# Tuning a nanobody against a Streptomyces zinc ribbon-like protein

The starting design is a 113-residue nanobody that rests mainly against helices of its target, a putative RNA-binding Zn ribbon-like protein from Streptomyces. Every structure here, and every gain, loss or neutral effect, is a computational estimate rather than a measurement.

Target sequence: MLINHDTRCALDAVVDLVNTAPDGEEPDRLPDVAALSDFVSRNAISDVGALGKRELAAVLATRSRFVEVFAATDTPSAAELLNAMVAAAGTTPQLTDHDGYDWHVHYFAPGASIADHLAADGGMALAFLLVAGERERLRRCEAPDCRRAFVDLSRNRSRRYCDSRTCGNRLHVAAYRARRREAGGLGSGDGLQRQGPQVQPSDA

Starting nanobody: DVQLQASGGGSVQAGGSLRLSCVASQNLNTFLLLGWYRQVPGSQRERVALIFFQLTKYAGSVEGRFTISRDNAKNSIYLQMNNLKPEDSAVYYCRAWGSDSYWGQGTQVTVSS

Here is the predicted structure of the unmutated complex.
Amino acid sequence: MLINHDTRCALDAVVDLVNTAPDGEEPDRLPDVAALSDFVSRNAISDVGALGKRELAAVLATRSRFVEVFAATDTPSAAELLNAMVAAAGTTPQLTDHDGYDWHVHYFAPGASIADHLAADGGMALAFLLVAGERERLRRCEAPDCRRAFVDLSRNRSRRYCDSRTCGNRLHVAAYRARRREAGGLGSGDGLQRQGPQVQPSDA
Amino acid sequence: DVQLQASGGGSVQAGGSLRLSCVASQNLNTFLLLGWYRQVPGSQRERVALIFFQLTKYAGSVEGRFTISRDNAKNSIYLQMNNLKPEDSAVYYCRAWGSDSYWGQGTQVTVSS
């Protein structure tokens, strides 16, 4: 699936925001204003105003709405969530010159808060996915110990893991070790892992 | 099973005004895009006006003369058409869509010189 740079950046910020929410044993990764400041910096969000407790609370509310969009089971339900979120933000996303081919999101929000910017830009980016019939690309990682949200931008909607280089690799290493335990049956020797996956399984 | 019922077309002299209405059978917020299109016989249906969230966009030929709006309480989409010209004569269709697209049945607008 091909999408423009601004839409991809907005989707990355939404995914990052969703993944700060507590999930099972995972703690809330936006517990305070310092964490919010780190979030703004790592997503390269410019022209933000002062960050305080009111702004944090508004970002957390926006986060909850995006979590619901990822969980939505049909497009009308997701559309209601997105419409409510963008209306509450009070900002106006801008459509660009490729009406018949691609939608472009432009961030023009003088005086808007960081929460309003996230809701407008993220909401518009998600709406483009829904209009394209691509709601099923909003997924959670299938690795056993990872429930991270991601957007599957693969050509055949075949991506199962949030990061194939980490979560996908951890599954391959775990499957290799399980086959070795089955084949070996011994309690000593290779049951110890002295280094990470990059050093290889024992050369057995 | 979404139904869109368009109305408000008619005949008017150049320079006149008409207001088109389109009533949806369900909450407009279940759609992401709302719009009006028009078609003259033998031509492709062309986009006239569009609502995406709070953003509106118009074809260059109607900008400044036409206004699209919505009323969520009435599940209705409107097109206010001012300073009408003979070249605005067409069948006008409302459209509402998310992943699936739904069209009204059309309403004829005829502008005489």

Numbering is sequential along each chain. In the binder's CDR1, Asn27, Asn29 and Phe31 hydrogen-bond to target Glu80 or Asn83, while Leu32 lies against target Ala79, Ala127, Leu130 and Val131. In CDR2, Phe52, Phe53 and Leu55 cover a largely hydrophobic surface that includes target Val86, Leu95, Met124 and Phe128. CDR3 reaches target Val131 through Trp97.

Each trial alters the working design, the best so far, and is judged against it.

## Trial 1

Does p.Trp97Phe make this nanobody a weaker binder?

Result: Yes, it is predicted to be much weaker. Binder Trp97 in CDR3 leans on target Val131, but with phenylalanine the complex cannot be modelled reliably. The contacts do not explain why a smaller aromatic ring costs so much. The starting design stays.

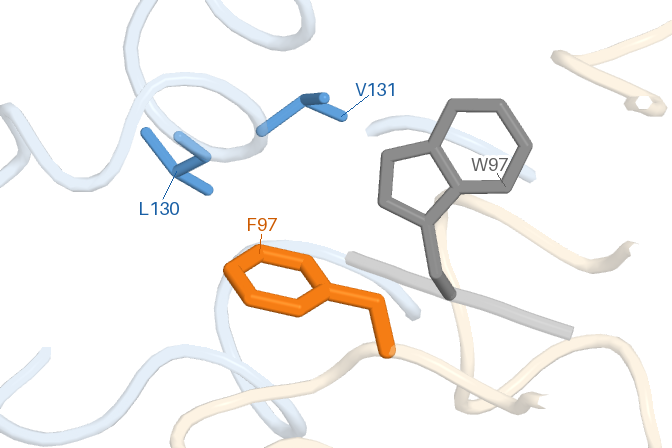
The p.Trp97Phe change near target Leu130 and Val131, with the old side chain gray, the new one orange and target residues blue, as in all close-ups. Each close-up shows one of several predicted models, with close polar atoms joined by dashes; the text counts only contacts that most of the models share.

## Trial 2

Do p.Leu33Lys and p.Phe52His together hurt binding?

Result: Yes, predicted binding falls sharply, and the pair is dropped. Binder Leu33 in CDR1 touches target Trp103 and Val131, and Phe52 in CDR2 meets target Leu95, Met124, Ala127 and Phe128. The variant has no dependable placement. Polar groups probably suit this greasy surface poorly, though neither change can be blamed alone.

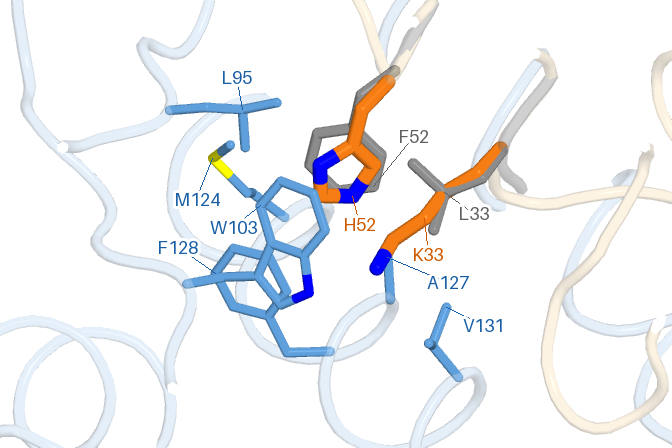
The p.Leu33Lys and p.Phe52His changes, laid onto the earlier pose, near target Trp103, Met124, Phe128 and Val131.

## Trial 3

Does p.Trp97Gln tend to improve or spoil binding?

Result: It improves predicted binding and enters the working design. Glutamine only grazes target Val131, but binder Phe53 gains contact with target Gly123, and binder Leu55 with target Met124. A flexible, polar residue here may let CDR2 settle better than either aromatic ring does.

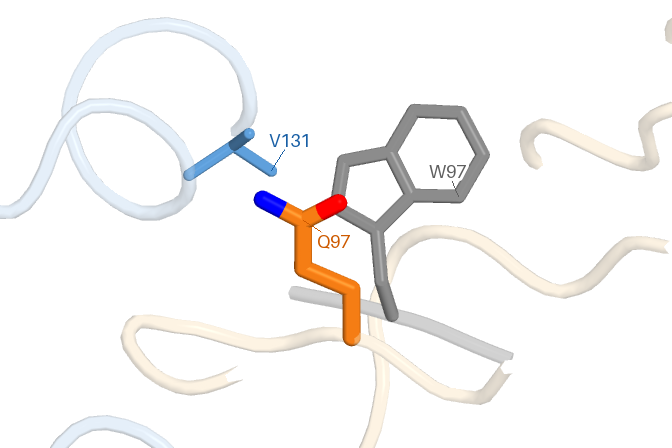
The p.Trp97Gln change beside target Val131.

## Trial 4

Is p.Phe31Ser with p.Leu55Val something I'd regret ordering?

Result: Probably, since predicted binding gets much worse. Binder Phe31 bonds to target Asn83 through its backbone, and Leu55 rests on target Pro93, Leu95 and Met124. With both shortened, no convincing complex emerges. Valine may lack the reach, or serine may support CDR1 poorly. Neither is kept.

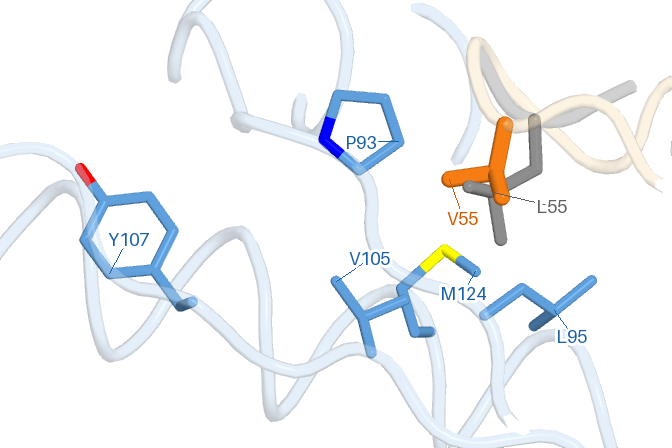
The p.Leu55Val change near target Pro93, Leu95 and Met124.

## Trial 5

Before I put p.Leu33Pro on the order sheet, does it hurt binding?

Result: Yes, predicted binding suffers badly, so leucine stays. Binder Leu33 touches target Val131, whereas the proline variant finds no trustworthy pose. Proline restricts the backbone and removes its amide hydrogen, which could distort the end of CDR1.

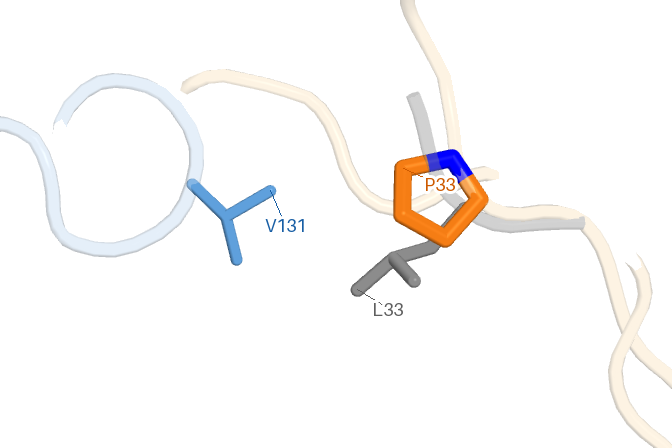
The p.Leu33Pro change, laid onto the earlier pose, beside target Val131.

## Trial 6

Do p.Phe53Leu and p.Ser99Gly make the nanobody a weaker binder?

Result: No, a stronger one in the prediction, and both are carried forward. Binder Leu53 keeps the ring's contacts with target Leu82, Asn83, Val86, Met124 and Ala127, giving up Gly123. In CDR3, Gly99 only brushes target Thr75, where serine rested.

Binder Phe52 now reaches target Val131 while binder Leu33 loses it, and binder Gln54 meets target Ala87. Smaller residues may allow a better overall fit, but the credit cannot be divided.

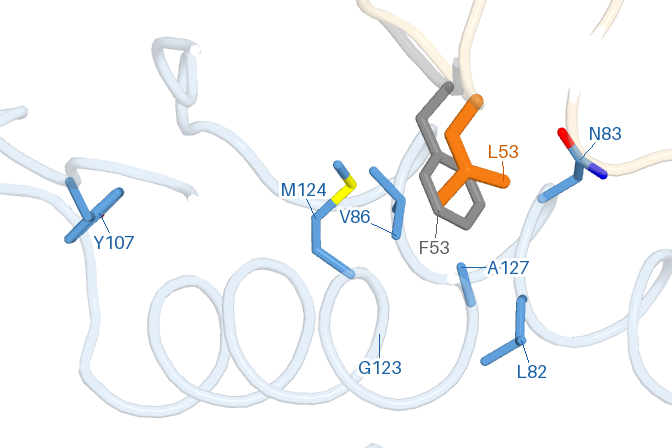
The p.Phe53Leu change among target Leu82, Asn83, Val86, Met124 and Ala127.

## Trial 7

Do p.Phe52Ile, p.Lys57Arg and p.Gln97Glu hurt binding?

Result: Yes, they are predicted to hurt it greatly, and none is kept. Binder Arg57 in CDR2 gains a salt bridge to target Asp97 and contact with target Leu95. However, binder Ile52 retains only target Trp103 and Met124, losing Ala127, Phe128 and Val131.

Binder Gln97, which in the working design hydrogen-bonds to the backbone of target Val131, loses that bond as glutamate. A charged carboxylate cannot donate a hydrogen bond as an amide can. These losses plausibly outweigh the salt bridge.

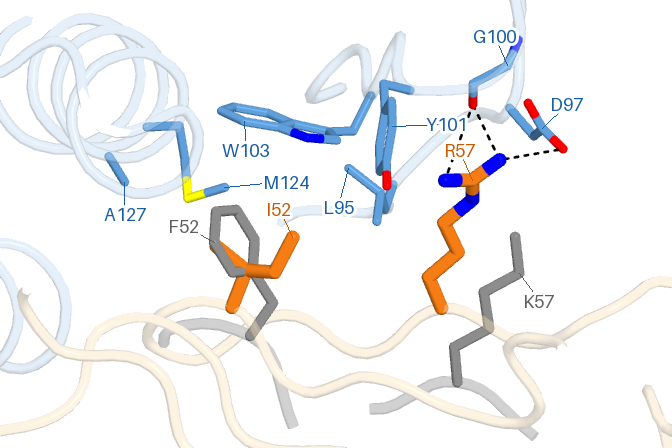
The p.Phe52Ile and p.Lys57Arg changes near target Leu95, Asp97, Trp103 and Met124.

## Trial 8

Does p.Thr30Ile tend to improve or spoil binding?

Result: It seems to do neither in the prediction, so threonine stays. Isoleucine at this CDR1 position keeps contact with target Pro76 but loses Glu80, while binder Arg47 in the framework gains a salt bridge to target Asp97. The threonine hydroxyl appears dispensable.

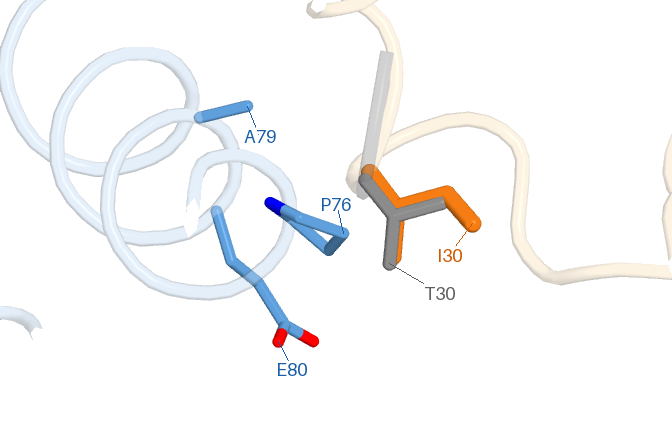
The p.Thr30Ile change near target Pro76, Ala79 and Glu80.

## Trial 9

Would I regret ordering p.Phe52Val?

Result: Probably, as predicted binding gets worse, and phenylalanine stays. The binder's ring spans target Trp103, Met124, Ala127, Phe128 and Val131, but valine reaches only Met124. A new hydrogen bond from binder Gln54 to target Asn83 does not compensate. Like isoleucine, valine seems too small to fill this space.

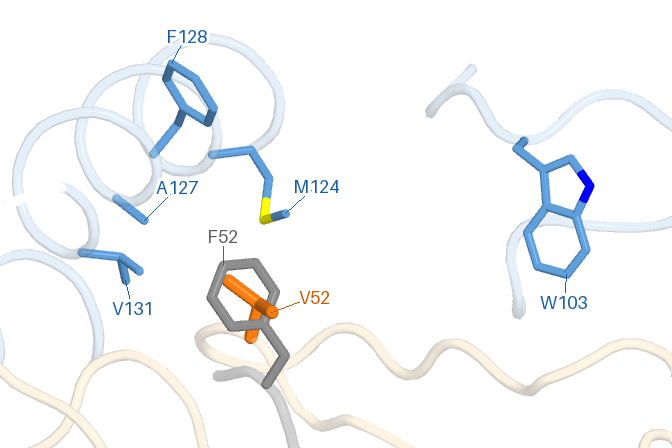
The p.Phe52Val change among target Trp103, Met124, Ala127, Phe128 and Val131.

## Trial 10

Before I order p.Leu50Trp, does it hurt binding?

Result: No, it is predicted to be essentially neutral, and leucine stays. Binder Leu50 in CDR2 lies against target Trp103. Tryptophan gives up that contact and just skims target Asp97, suggesting that this position contributes little.

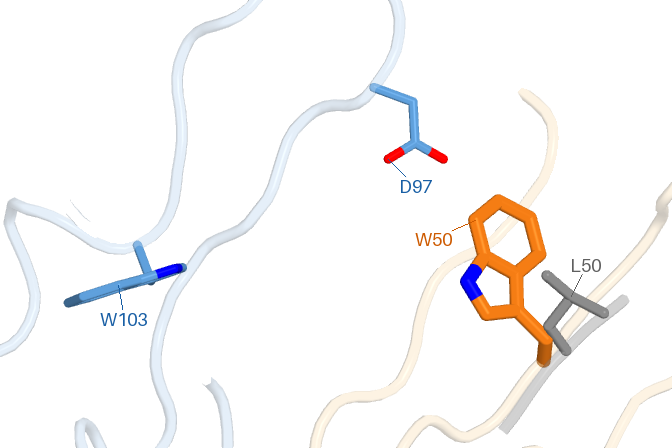
The p.Leu50Trp change near target Asp97 and Trp103.

## Trial 11

Do p.Asn29Lys and p.Leu50Ile make the nanobody a weaker binder?

Result: No, predicted binding is about the same, and neither is adopted. Binder Lys29 preserves the hydrogen bonds to target Glu80 and Asn83, understandably, since they use its backbone. Binder Ile50 leaves target Trp103 for a faint touch on target Leu95, again suggesting a forgiving position.

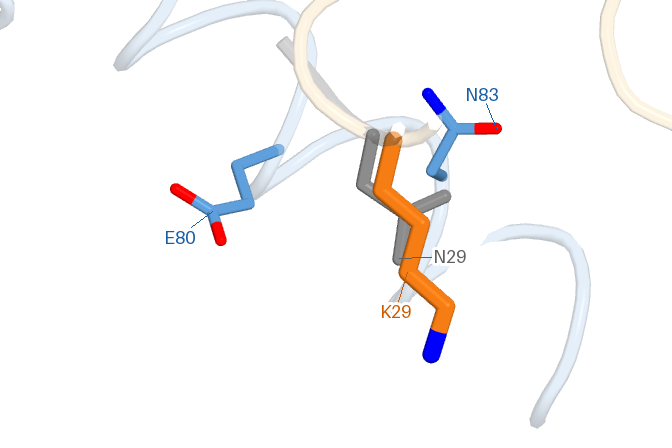
The p.Asn29Lys change beside target Glu80 and Asn83.

## Trial 12

Do p.Lys57Ser and p.Gly99Ala hurt binding?

Result: Yes, predicted binding drops steeply, and both are discarded. Binder Ser57 meets target Leu95 in place of lysine's slight contact with target Asp97. Binder Ala99 rests on target Thr75, and binder Gln54 bonds to target Asn83. These contacts do not explain the drop. Losing a positive charge near an aspartate, or glycine's flexibility, could contribute.

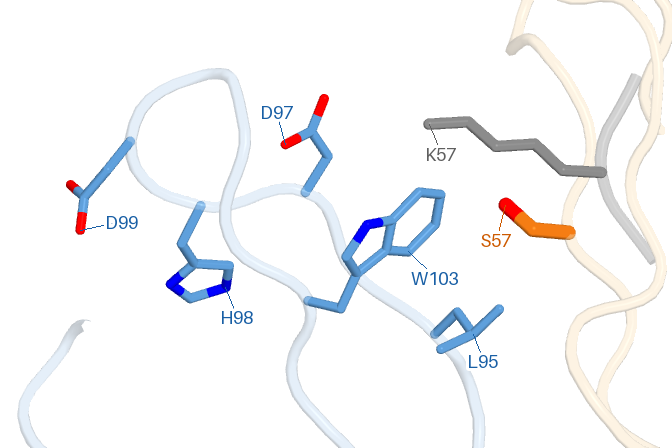
The p.Lys57Ser change near target Leu95, Asp97 and Trp103.

## Trial 13

Does p.Phe31Leu tend to improve or spoil binding?

Result: Neither, according to the prediction, so phenylalanine stays. Binder Leu31 makes the same backbone hydrogen bond to target Asn83. The ring itself appears unnecessary.

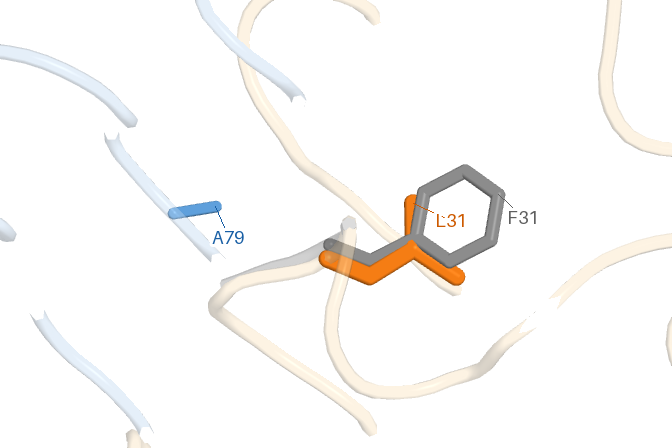
The p.Phe31Leu change near target Ala79.

## Trial 14

Would I regret ordering p.Asn29Ser, p.Leu53Met and p.Gly98Asn together?

Result: Not really, since predicted binding hardly moves, and the working design stays as it is. Binder Ser29 still hydrogen-bonds to target Glu80 and Asn83, and Met53, also hydrophobic, reproduces leucine's contacts. In CDR3, Asn98 settles against target Thr75, which glycine only brushes.

Binder Gly99 gains a backbone bond with target Leu130, and contact with target Val131 passes from binder Phe52 to Leu33. Gains and losses may simply balance.

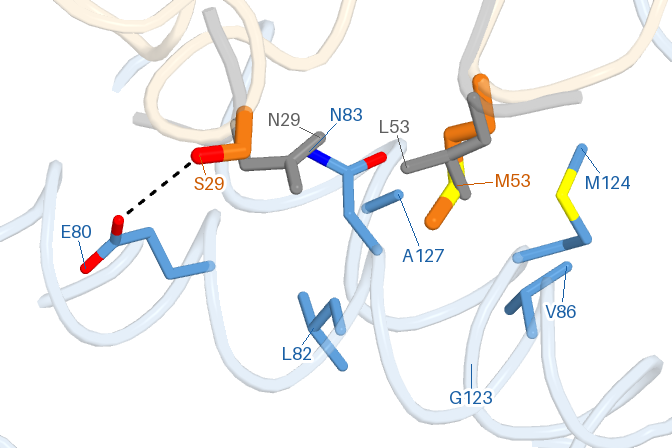
The p.Asn29Ser and p.Leu53Met changes near target Glu80, Asn83, Val86 and Met124.

## Trial 15

Before p.Asn29Asp and p.Leu53Asp go on the order sheet, do they hurt binding?

Result: Yes, predicted binding suffers severely, and both are dropped. The variant cannot be placed with confidence. One negative charge would sit near target Glu80, and the other would replace a leucine nestled among target Leu82, Val86, Met124 and Ala127. Charge repulsion and the cost of burying a carboxylate are both plausible causes.

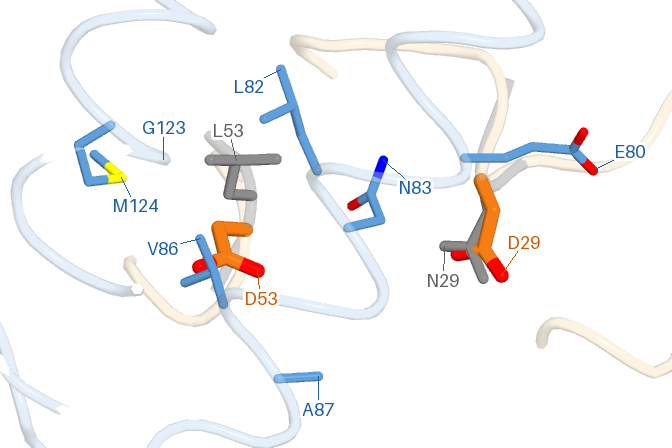
The p.Asn29Asp and p.Leu53Asp changes, laid onto the earlier pose, near target Glu80, Asn83, Val86 and Met124.

## Trial 16

Does p.Asn29Asp alone make the nanobody a weaker binder?

Result: Yes, it is predicted to be weaker, so asparagine stays. The backbone bonds to target Glu80 and Asn83 survive, and binder Arg47 and Phe52 even gain contacts with target Asp97 and Leu95, respectively. Repulsion from Glu80 is a reasonable inference, since variants carrying lysine or serine here hold level. This milder loss also implicates binder Asp53 in the previous trial's collapse.

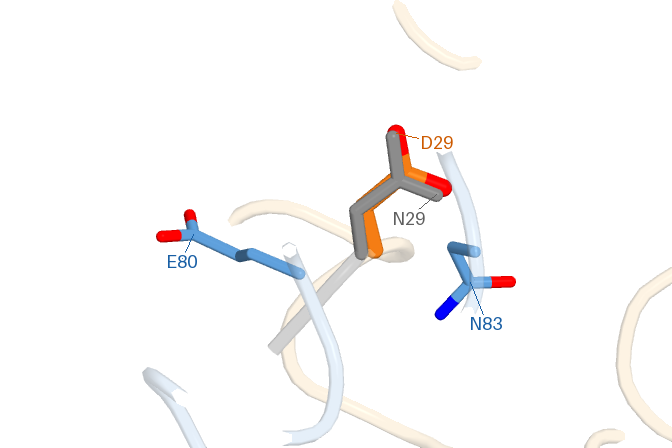
The p.Asn29Asp change beside target Glu80 and Asn83.

## Trial 17

Does p.Gly98Arg hurt binding?

Result: No, it helps predicted binding and joins the working design. Binder Gly98 only grazes target Thr75, Leu130 and Val131, whereas arginine lies against target Thr75 and Pro76. No salt bridge appears, so the benefit probably comes from its long side chain covering more of the helix.

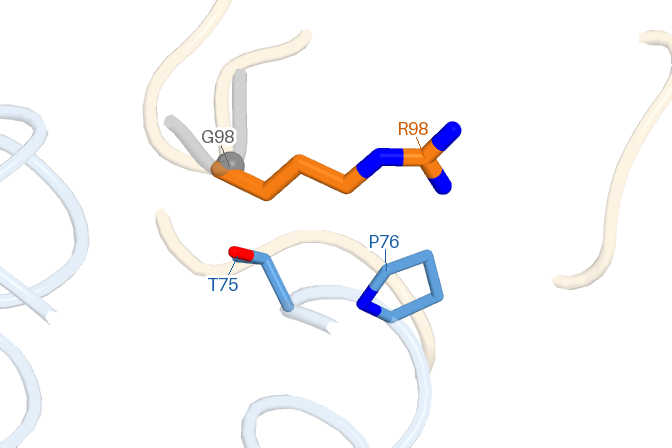
The p.Gly98Arg change beside target Thr75 and Pro76.

## Trial 18

Do p.Leu53Val, p.Gln54Val and p.Leu55Tyr tend to improve or spoil binding?

Result: Together they improve predicted binding, and all are kept. Binder Tyr55 retains leucine's contacts with target Pro93, Leu95 and Met124, adds Val86, and hydrogen-bonds to target Thr91. Binder Val53 gives up target Ala127, while binder Val54 keeps target Ala87 but leaves Val86.

Elsewhere, binder Asn29, Leu32 and Lys57 lose packing against target Asn83, Leu82 and Asp97, respectively. The compact valines may make room for tyrosine, but none of these changes is tested alone.

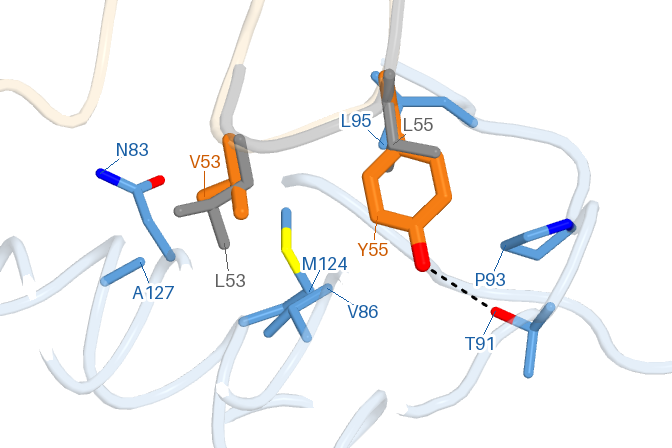
The p.Leu53Val and p.Leu55Tyr changes near target Val86, Thr91, Pro93, Leu95 and Met124.

## The final design

The design from trial 18 is the best overall. It is predicted to bind far better than the start, with a confidently modelled interface, and carries p.Phe53Val, p.Gln54Val, p.Leu55Tyr, p.Trp97Gln, p.Gly98Arg and p.Ser99Gly.

Final nanobody: DVQLQASGGGSVQAGGSLRLSCVASQNLNTFLLLGWYRQVPGSQRERVALIFVVYTKYAGSVEGRFTISRDNAKNSIYLQMNNLKPEDSAVYYCRAQRGDSYWGQGTQVTVSS

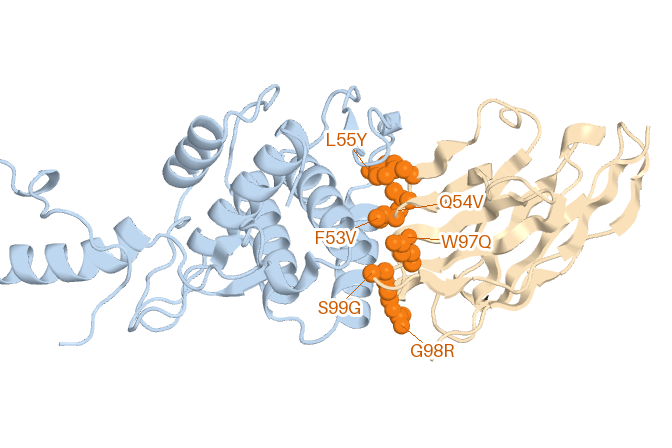
The whole final complex, with the target pale blue, the binder pale orange and side chains that differ from the start as orange spheres.

## What this target wants

The predictions favor hydrophobic coverage around target Met124. Binder position 52 does best with phenylalanine, which reaches target Trp103, Ala127 and Phe128. Position 53 accepts several nonpolar side chains against target Val86. Tyrosine at binder 55, alongside valines at 53 and 54, combines packing with a hydrogen bond to target Thr91.

In CDR1, the models retain backbone bonds from binder 29 and 31 to target Glu80 and Asn83, with leucines at binder 32 and 33 beside target Val131. In CDR3 they favor glutamine at 97, bonding to the backbone of target Val131, and arginine at 98, against target Thr75 and Pro76. Glycine remains at binder 99, its backbone bonded to target Leu130. Binder positions 30, 31 and 50 tolerate some variation.

The predictions argue against aspartate at binder 29 or 53, proline at 33, phenylalanine at 97 and small branched residues at 52. They also caution against judging by one attractive contact, since a new salt bridge or hydrogen bond can accompany an overall loss.